Designing a nanobody against an MmcQ/YjbR family protein

The target is an MmcQ/YjbR family DNA-binding protein: MPLNSDDARRIALALPGAFEKLAWGLPTFRVEGGKVFASLDDSDTVLGVKCPQEDRAELIAAEPEKFFLREGHDDRYPWLRVRLGALDDEQELAAILADSWRQAAPKRLVAEHPETGSM

The starting nanobody, numbered sequentially along its chain: QVQLQESGGGLVQAGGSLRLSCAASGSTFNIDDMGWYRQAPGKEREFVAGIIDDELTNYADSVKGRFTISRDNDTVYLQMNSLKPEDTAVYYCAAQQINLVNLGGSTTYWGQGTQVTVSS

Structure prediction before any mutation:
């Protein structure tokens, strides 16, 4: 079954210290004491996550149906877009969200949850 | 309470540039979102650009490629290049402070506005 924004929201909000806050009317997911780690677009079908620039070229080349860059933002910032409807494995989505969370969370919180976002 | 002070507005010829600044002061703990809105006479206030933390940005279609938002701590900037007469408006700084009790809730603070006038 293809995944959707409800799956992304459920998985994101299960991460330590995670909360949802609207920005310009769109859902974003943030970590208490930390930074934003995910967003949903206006179609409610595309997830944005943090992803180092050196890693995302490989992901896009391998699975362009799943991953892409948003023009005007991702060319300047280390973010990646994920087409939720192209995913059918909750563990894959959970890994994507947890990896982004690890980049956004305070160091103390990451240390308390070494299994979260560790590959 | 948070106070926002805009600066950098003024009169400029079409094709010119302006840089707006907005400094937040007071109880600025947990300000996460900052941004710029504008309102021309007889029109509704519209979103121009926003930044979450110091990295997640968004722009109105009408300003993409010409305007750049950036942030340094509790000061947000708007670099406006290639200005057009239709950019004439009062520009308002906005900042959101996270509610420590309800983290998904927030309070929005607004600046007094700074006039930008672009002559042809």
């Amino acid at each position: 079954m293809p995944l959707n924004s409800d799956d992304a929201r459920r998985i994101a909000l299960a991460l330590p210290g995670a909360f949802e806050k609207l920005a310009w009317g769109l859902p974003t997911f943030r970590v208490e004491g930390g930074k934003v780690f995910a967003s949903l677009d206006d179609s409610d079908t595309v997830l944005g996550v943090k992803c180092p620039q050196e890693d995302r070229a490989e992901l896009i080349a391998a699975e362009p149906e799943k991953f892409f860059l948003r023009e005007g933002h991702d060319d300047r910032y280390p973010w990646l877009r994920v087409r939720l409807g192209a995913l059918d494995d909750e563990q894959e989505l959970a890994a994507i969200l947890a990896d982004s969370w690890r980049q956004a969370a305070p160091k103390r919180l990451v240390a308390e949850h070494p299994e979260t976002g560790s590959m | 309470q948070v106070q926002l002070q805009e600066s950098g507005g003024g009169l400029v010829q079409a094709g010119g540039s302006l840089r707006l600044s907005c400094a937040a002061s007071g109880s600025t703990f947990n300000i996460d979102d900052m941004g710029w809105y504008r309102q021309a006479p007889g029109k509704e206030r519209e979103f121009v650009a926003g930044i979450i933390d110091d990295e997640l940005t968004n722009y109105a279609d009408s300003v993409k490629g010409r305007f750049t938002i950036s942030r340094d701590n509790d000061t947000v900037y708007l670099q406006m290049n290639s200005l057009k007469p239709e950019d004439t408006a009062v520009y308002y700084c906005a900042a959101q402070q996270i509610n420590l009790v309800n983290l998904g809730g927030s309070t929005t603070y607004w600046g007094q506005g700074t006039q930008v006038t672009v002559s042809s």

All structures and binding effects here are computed predictions, not measurements.

What does E55Y/T57N do to the starting nanobody, our first template? In CDR2, Glu55 forms a salt bridge with target Lys50, and Thr57 makes backbone hydrogen bonds with target Arg70 and His73. The candidate ranks worse. Tyr55 hydrogen-bonds to Lys50 but cannot pair charges with it, and Asn57 only grazes the target, so either loss could be responsible.

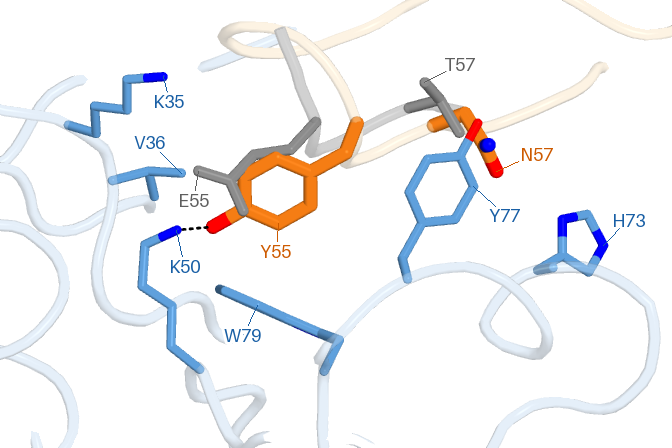
E55Y/T57N near target Lys50, His73, Tyr77 and Trp79, with old side chains gray, new ones orange and target residues blue. These views use one predicted model apiece and draw its polar contacts as dashes; the discussion ignores those that don't recur across predictions.

How does D54E/E55Y/L103V fare? Asp54 and Glu55 pair with target Lys35 and Lys50 respectively, while Leu103 in CDR3 rests on target Phe19 and Glu32. Predicted affinity decreases. Val103 keeps its partners and Tyr55 packs against the target, but both salt bridges disappear, which packing probably cannot offset.

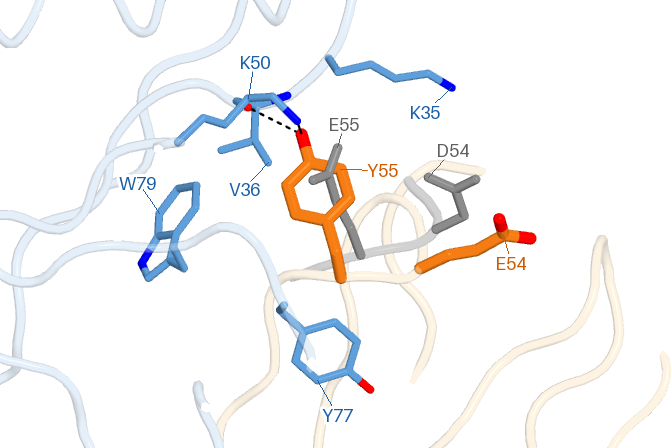
E55Y and D54E near target Lys35, Val36, Lys50, Tyr77 and Trp79.

What follows from D33G/G104T? Asp33 in CDR1 forms salt bridges with target Lys21 and Arg30, whereas Gly104 in CDR3 hardly meets the target. This candidate underperforms in silico. Gly33 holds no lasting contact, Thr104 adds little, and the binder's Asp32 also lets go of Lys21. Removing an acid from this basic patch is the likely cost.

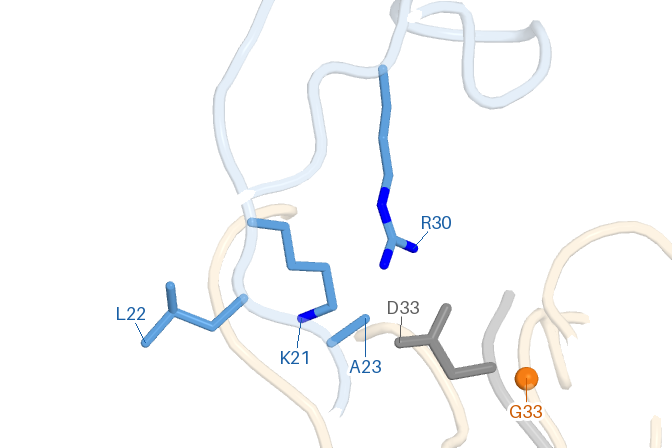
D33G beside target Lys21, Ala23 and Arg30.

And D33Y/Q96S? These replace the same Asp33 and CDR3's Gln96, which hydrogen-bonds to target Lys21. The modelled interaction gets weaker. Tyr33 leans on target Trp24 without replacing the salt bridges, and Ser96 scarcely reaches Lys21. The patch seems to need its polar partners more than an added ring.

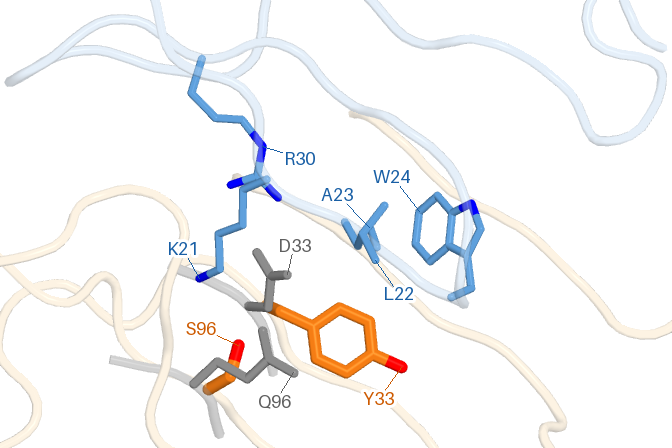
D33Y/Q96S near target Lys21, Trp24 and Arg30.

What happens with E55D/Y59M/G104R? Glu55 holds the bridge to target Lys50, Tyr59 in CDR2 brushes target Arg76, and Gly104 is only marginally involved. The candidate ranks better and becomes the template. Asp55 keeps the bridge and makes backbone hydrogen bonds with target His73 and Trp79, while Met59 and Arg104 make no stable contact. The shorter acid may fit more snugly, but none of these mutations is tested alone.

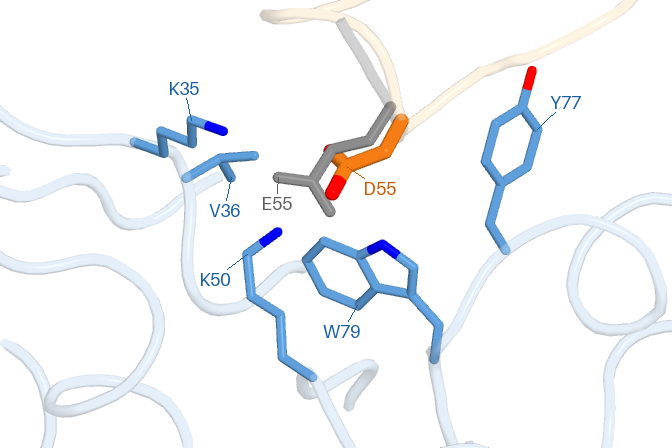
E55D among target Val36, Lys50, Tyr77 and Trp79.

What does N58Y do by itself? Asn58 in CDR2 lies against target Trp24. Predicted affinity increases, and Tyr58 joins the template. Its ring covers both Trp24 and target Leu26, and the binder's framework Tyr37 gains a hydrogen bond to Trp24. A broad aromatic side chain probably buries this hydrophobic surface more fully than a small amide.

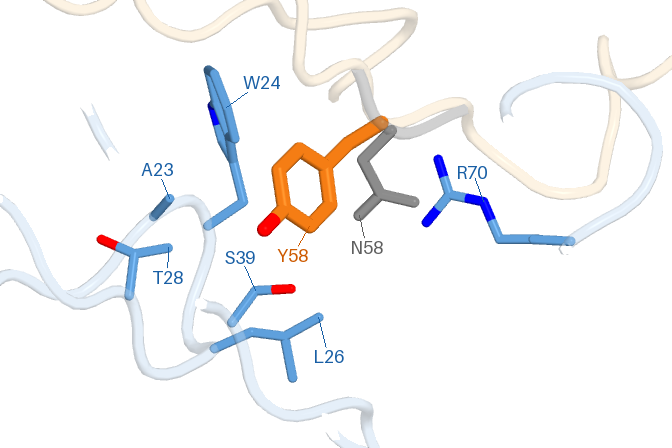
N58Y beside target Trp24, Leu26 and Thr28.

How about M34L/D54V? In this template, Met34 in CDR1 only skims target Trp24, and Asp54 only skims target Tyr77. The result ranks far worse. The new side chains are just as peripheral, but the binder loses other contacts, including Asp32's bridge to target Lys21. Direct contacts do not explain so large a drop; altered loop shape is one possibility.

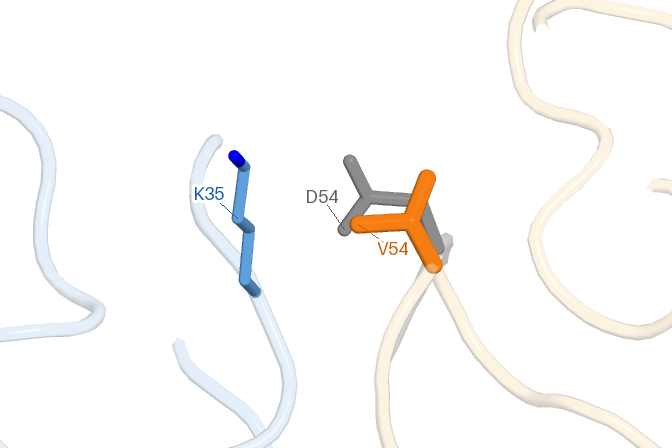
D54V near target Lys35.

What is the effect of D55R/L103K? Asp55 pairs with target Lys50, and Leu103 touches target Glu32. The modelled interaction gets much weaker. Lys103 still packs against Glu32 without forming a salt bridge, and Arg55 retains only its contact with target Tyr77. Placing a positive charge beside Lys50 plausibly turns attraction into repulsion.

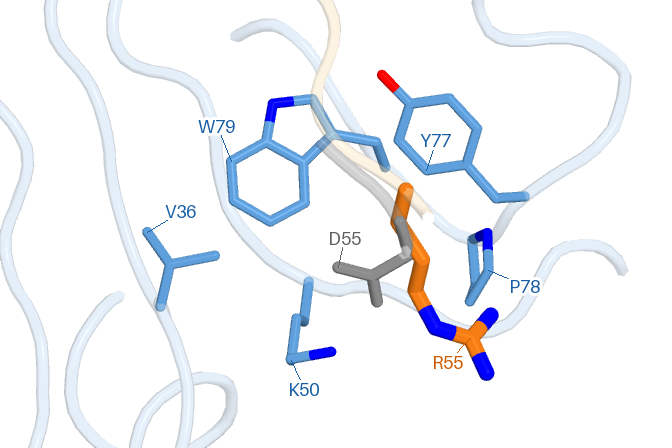
D55R near target Lys50, Tyr77 and Trp79.

Where does D33F/I52W/D53W lead? Asp33 bridges to target Lys21 and Arg30. In CDR2, Ile52 nestles among target Ala23, Trp24, Thr28, Arg30 and Val36, while Asp53 touches target Lys35 and hydrogen-bonds to the Val36 backbone. The candidate underperforms badly in silico. No reliable binding arrangement emerges, so its contacts cannot be read. Crowding by large rings and the loss of acids are both reasonable suspects.

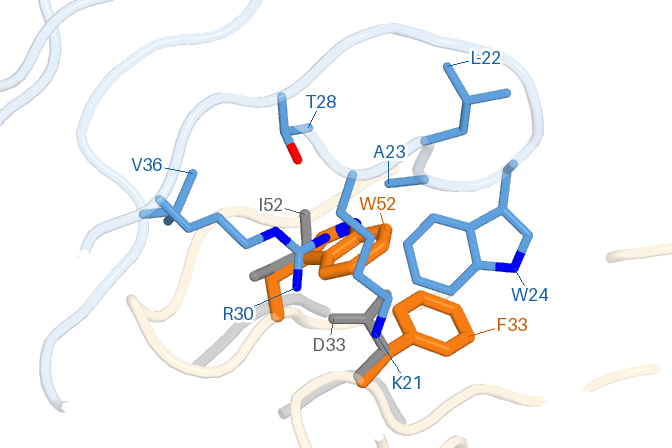
I52W and D33F laid onto the template's pose, near target Lys21, Trp24, Arg30 and Val36.

Does M59Y make a difference? Met59 has no persistent partner on the target. The ranking is essentially unchanged, and the template keeps methionine. The restored tyrosine merely brushes target Arg76, apparently too little to matter.

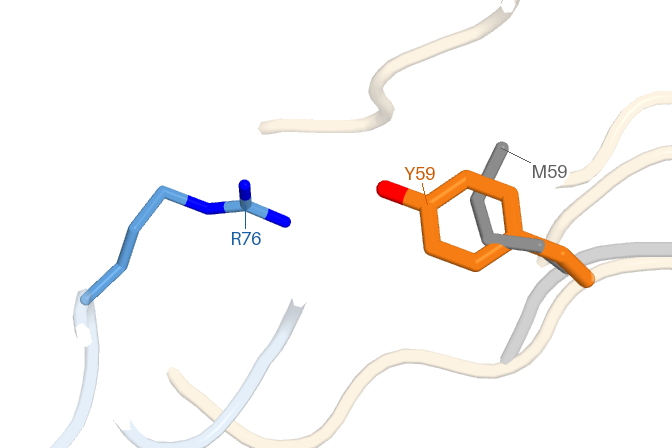
M59Y near target Arg76.

What about M59Y/G105T? Neither Met59 nor CDR3's Gly105 contacts the target consistently. This pair outperforms the template in silico and is carried forward. Tyr59 now packs against target His73, and the binder's Asp55 and Arg104 gain contacts with target Trp79 and Glu32 respectively, although backbone hydrogen bonds to His73 are lost. Since M59Y alone is neutral, Thr105 appears to make the difference, at least alongside Tyr59. It has no regular target contact, so it may act by restraining the loop.

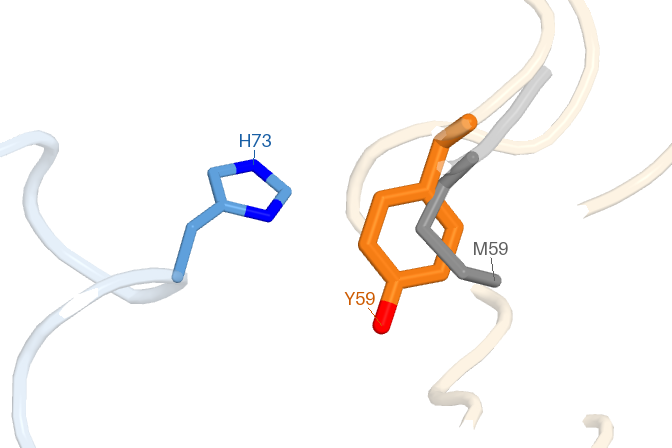
M59Y beside target His73.

What does Y58N do to this template? Tyr58 spans target Trp24 and Leu26. Predicted affinity decreases. Asn58 reaches only Trp24, and the hydrogen bond from the binder's Tyr37 to that residue disappears. This mirrors the earlier N58Y result and supports the value of the ring.

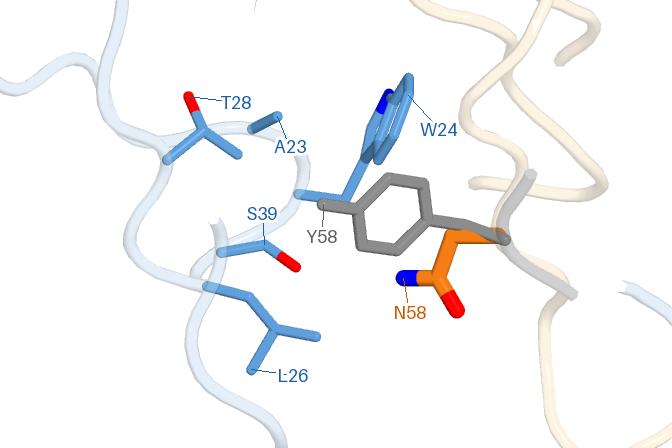
Y58N beside target Trp24 and Leu26.

How does Y58R/Q96T/R104G compare? Tyr58 covers target Trp24 and Leu26, Gln96 hydrogen-bonds to target Lys21, and Arg104 now rests on target Phe19 and forms a salt bridge with target Glu32. The candidate ranks worse. Arg58 keeps the packing, bonds to the Trp24 backbone and pairs with target Asp42, and Thr96 keeps its hydrogen bond, but Gly104 makes only glancing contact. Losing Arg104 or the ring at 58 may outweigh the new salt bridge.

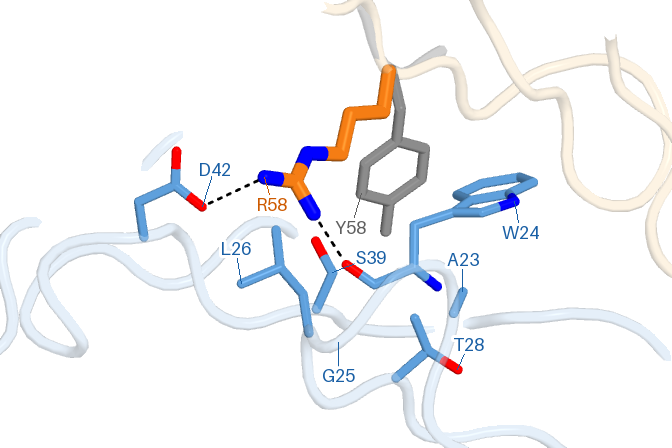
Y58R near target Trp24, Leu26 and Asp42.

What comes of G50L/R104T/S106G? Gly50 in CDR2 sits just within reach of target Trp24, Arg104 pairs with target Glu32, and Ser106 in CDR3 hydrogen-bonds to target Lys21. Predicted affinity decreases sharply. Thr104 and Gly106 lose their hold, and the binder shifts position. Leu50 meets Trp24 while the binder's Phe47 and Ile52 lose it, suggesting that the new side chain takes up space the tryptophan needs.

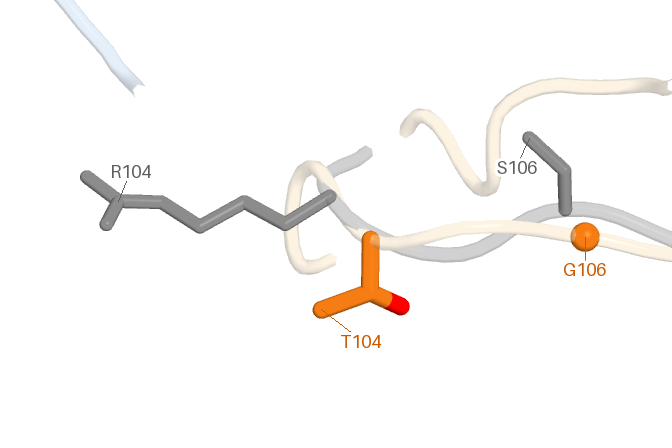
R104T and S106G, with the old binder laid onto the new pose and no target residue close enough to draw.

And G50Y/L56I? Gly50 borders target Trp24, and Leu56 in CDR2 packs against target Val36 and Trp79. The candidate ranks far worse. Ile56 keeps both partners, but the binder moves again: Tyr50 contacts Trp24 as Phe47, Ile52 and the Tyr37 hydrogen bond disengage from it. With CDR3 unmutated here, crowding at 50 looks the likelier cause.

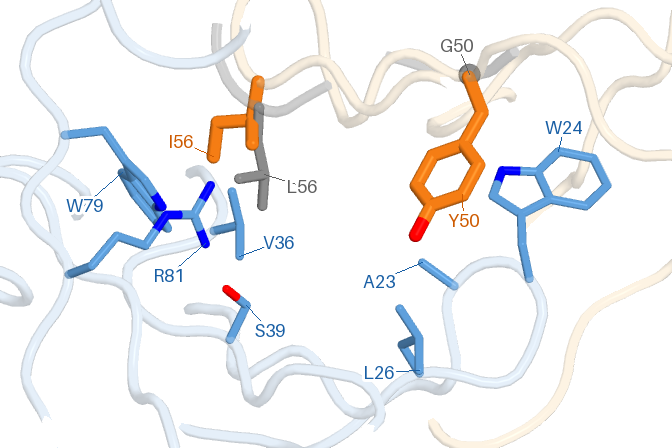
L56I and G50Y near target Trp24, Leu26, Val36 and Trp79.

What does I51M/D53K/Y59V bring? Ile51 in CDR2 grazes target Trp24 and Tyr77, Asp53 engages target Lys35 and the Val36 backbone, and Tyr59 rests on target His73. The modelled interaction gets much weaker. Met51 stays peripheral, Lys53 and Val59 make no lasting contact, and the binder's Asp54 takes over Asp53's partners. Repulsion between Lys53 and target Lys35 may be rearranging the loop.

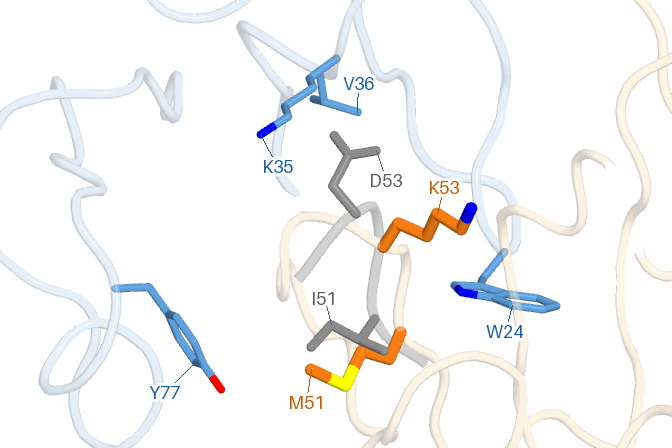
D53K and I51M near target Trp24, Lys35, Val36 and Tyr77.

How does G50S/L103Y perform? Gly50 lies at the edge of target Trp24, and Leu103 now only brushes target Phe19, Glu32 and Gly33. It underperforms by a wide margin in silico. Tyr103 packs on Phe19 and Glu32, and Ser50 has no stable contact, yet the binder's Ile52 packing and Tyr37 hydrogen bond to Trp24 vanish again. Even a small side chain at 50 may disturb this site, though Tyr103 could share the blame.

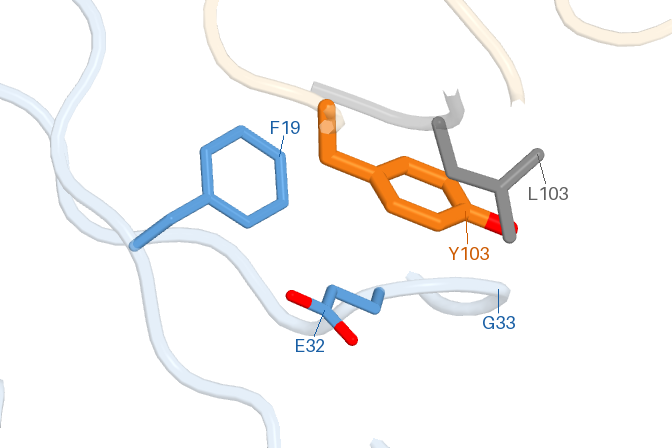
L103Y beside target Phe19, Glu32 and Gly33.

The best design overall carries E55D/N58Y/G104R/G105T, with Tyr59 restored. It ranks far better than the start, and its interface is predicted with confidence.

Its sequence is: QVQLQESGGGLVQAGGSLRLSCAASGSTFNIDDMGWYRQAPGKEREFVAGIIDDDLTYYADSVKGRFTISRDNDTVYLQMNSLKPEDTAVYYCAAQQINLVNLRTSTTYWGQGTQVTVSS

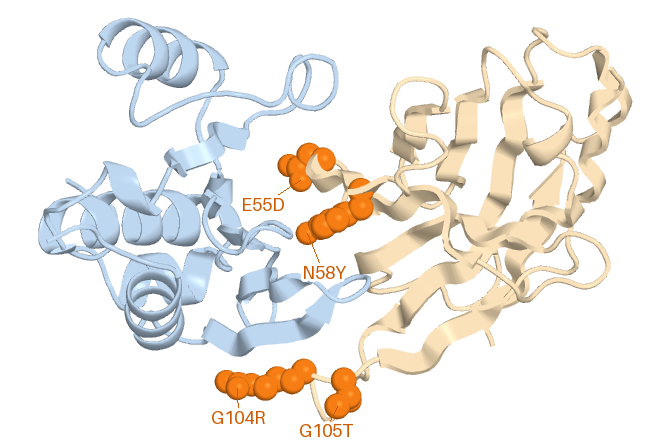
The whole final complex, with the target pale blue, the binder pale orange and side chains that differ from the start as orange spheres.

The predictions favor a binder that surrounds target Trp24 while leaving it room. Binder Phe47 and Ile52 pack against it, Tyr37 supplies a hydrogen bond, and an aromatic ring at 58, the best-isolated gain, extends onto target Leu26. Glycine is preferred at binder position 50, although its replacements all come with other mutations.

Around that core, the predictions favor acids facing the target's basic residues: Asp32 and Asp33 at the Lys21 and Arg30 patch, Asp53 beside Lys35, and Asp55 opposite Lys50. Binder Leu56 provides hydrophobic cover for target Val36 and Trp79, and Gln96 and Ser106 offer hydrogen bonds to target Lys21. At the rim, binder Arg104 complements target Glu32 and Tyr59 rests on target His73, with Thr105 apparently helping indirectly. The changes to avoid, on these predictions, are positive charges at binder positions 53 and 55, trading the acids for neutral or bulky groups, and filling the space beside target Trp24.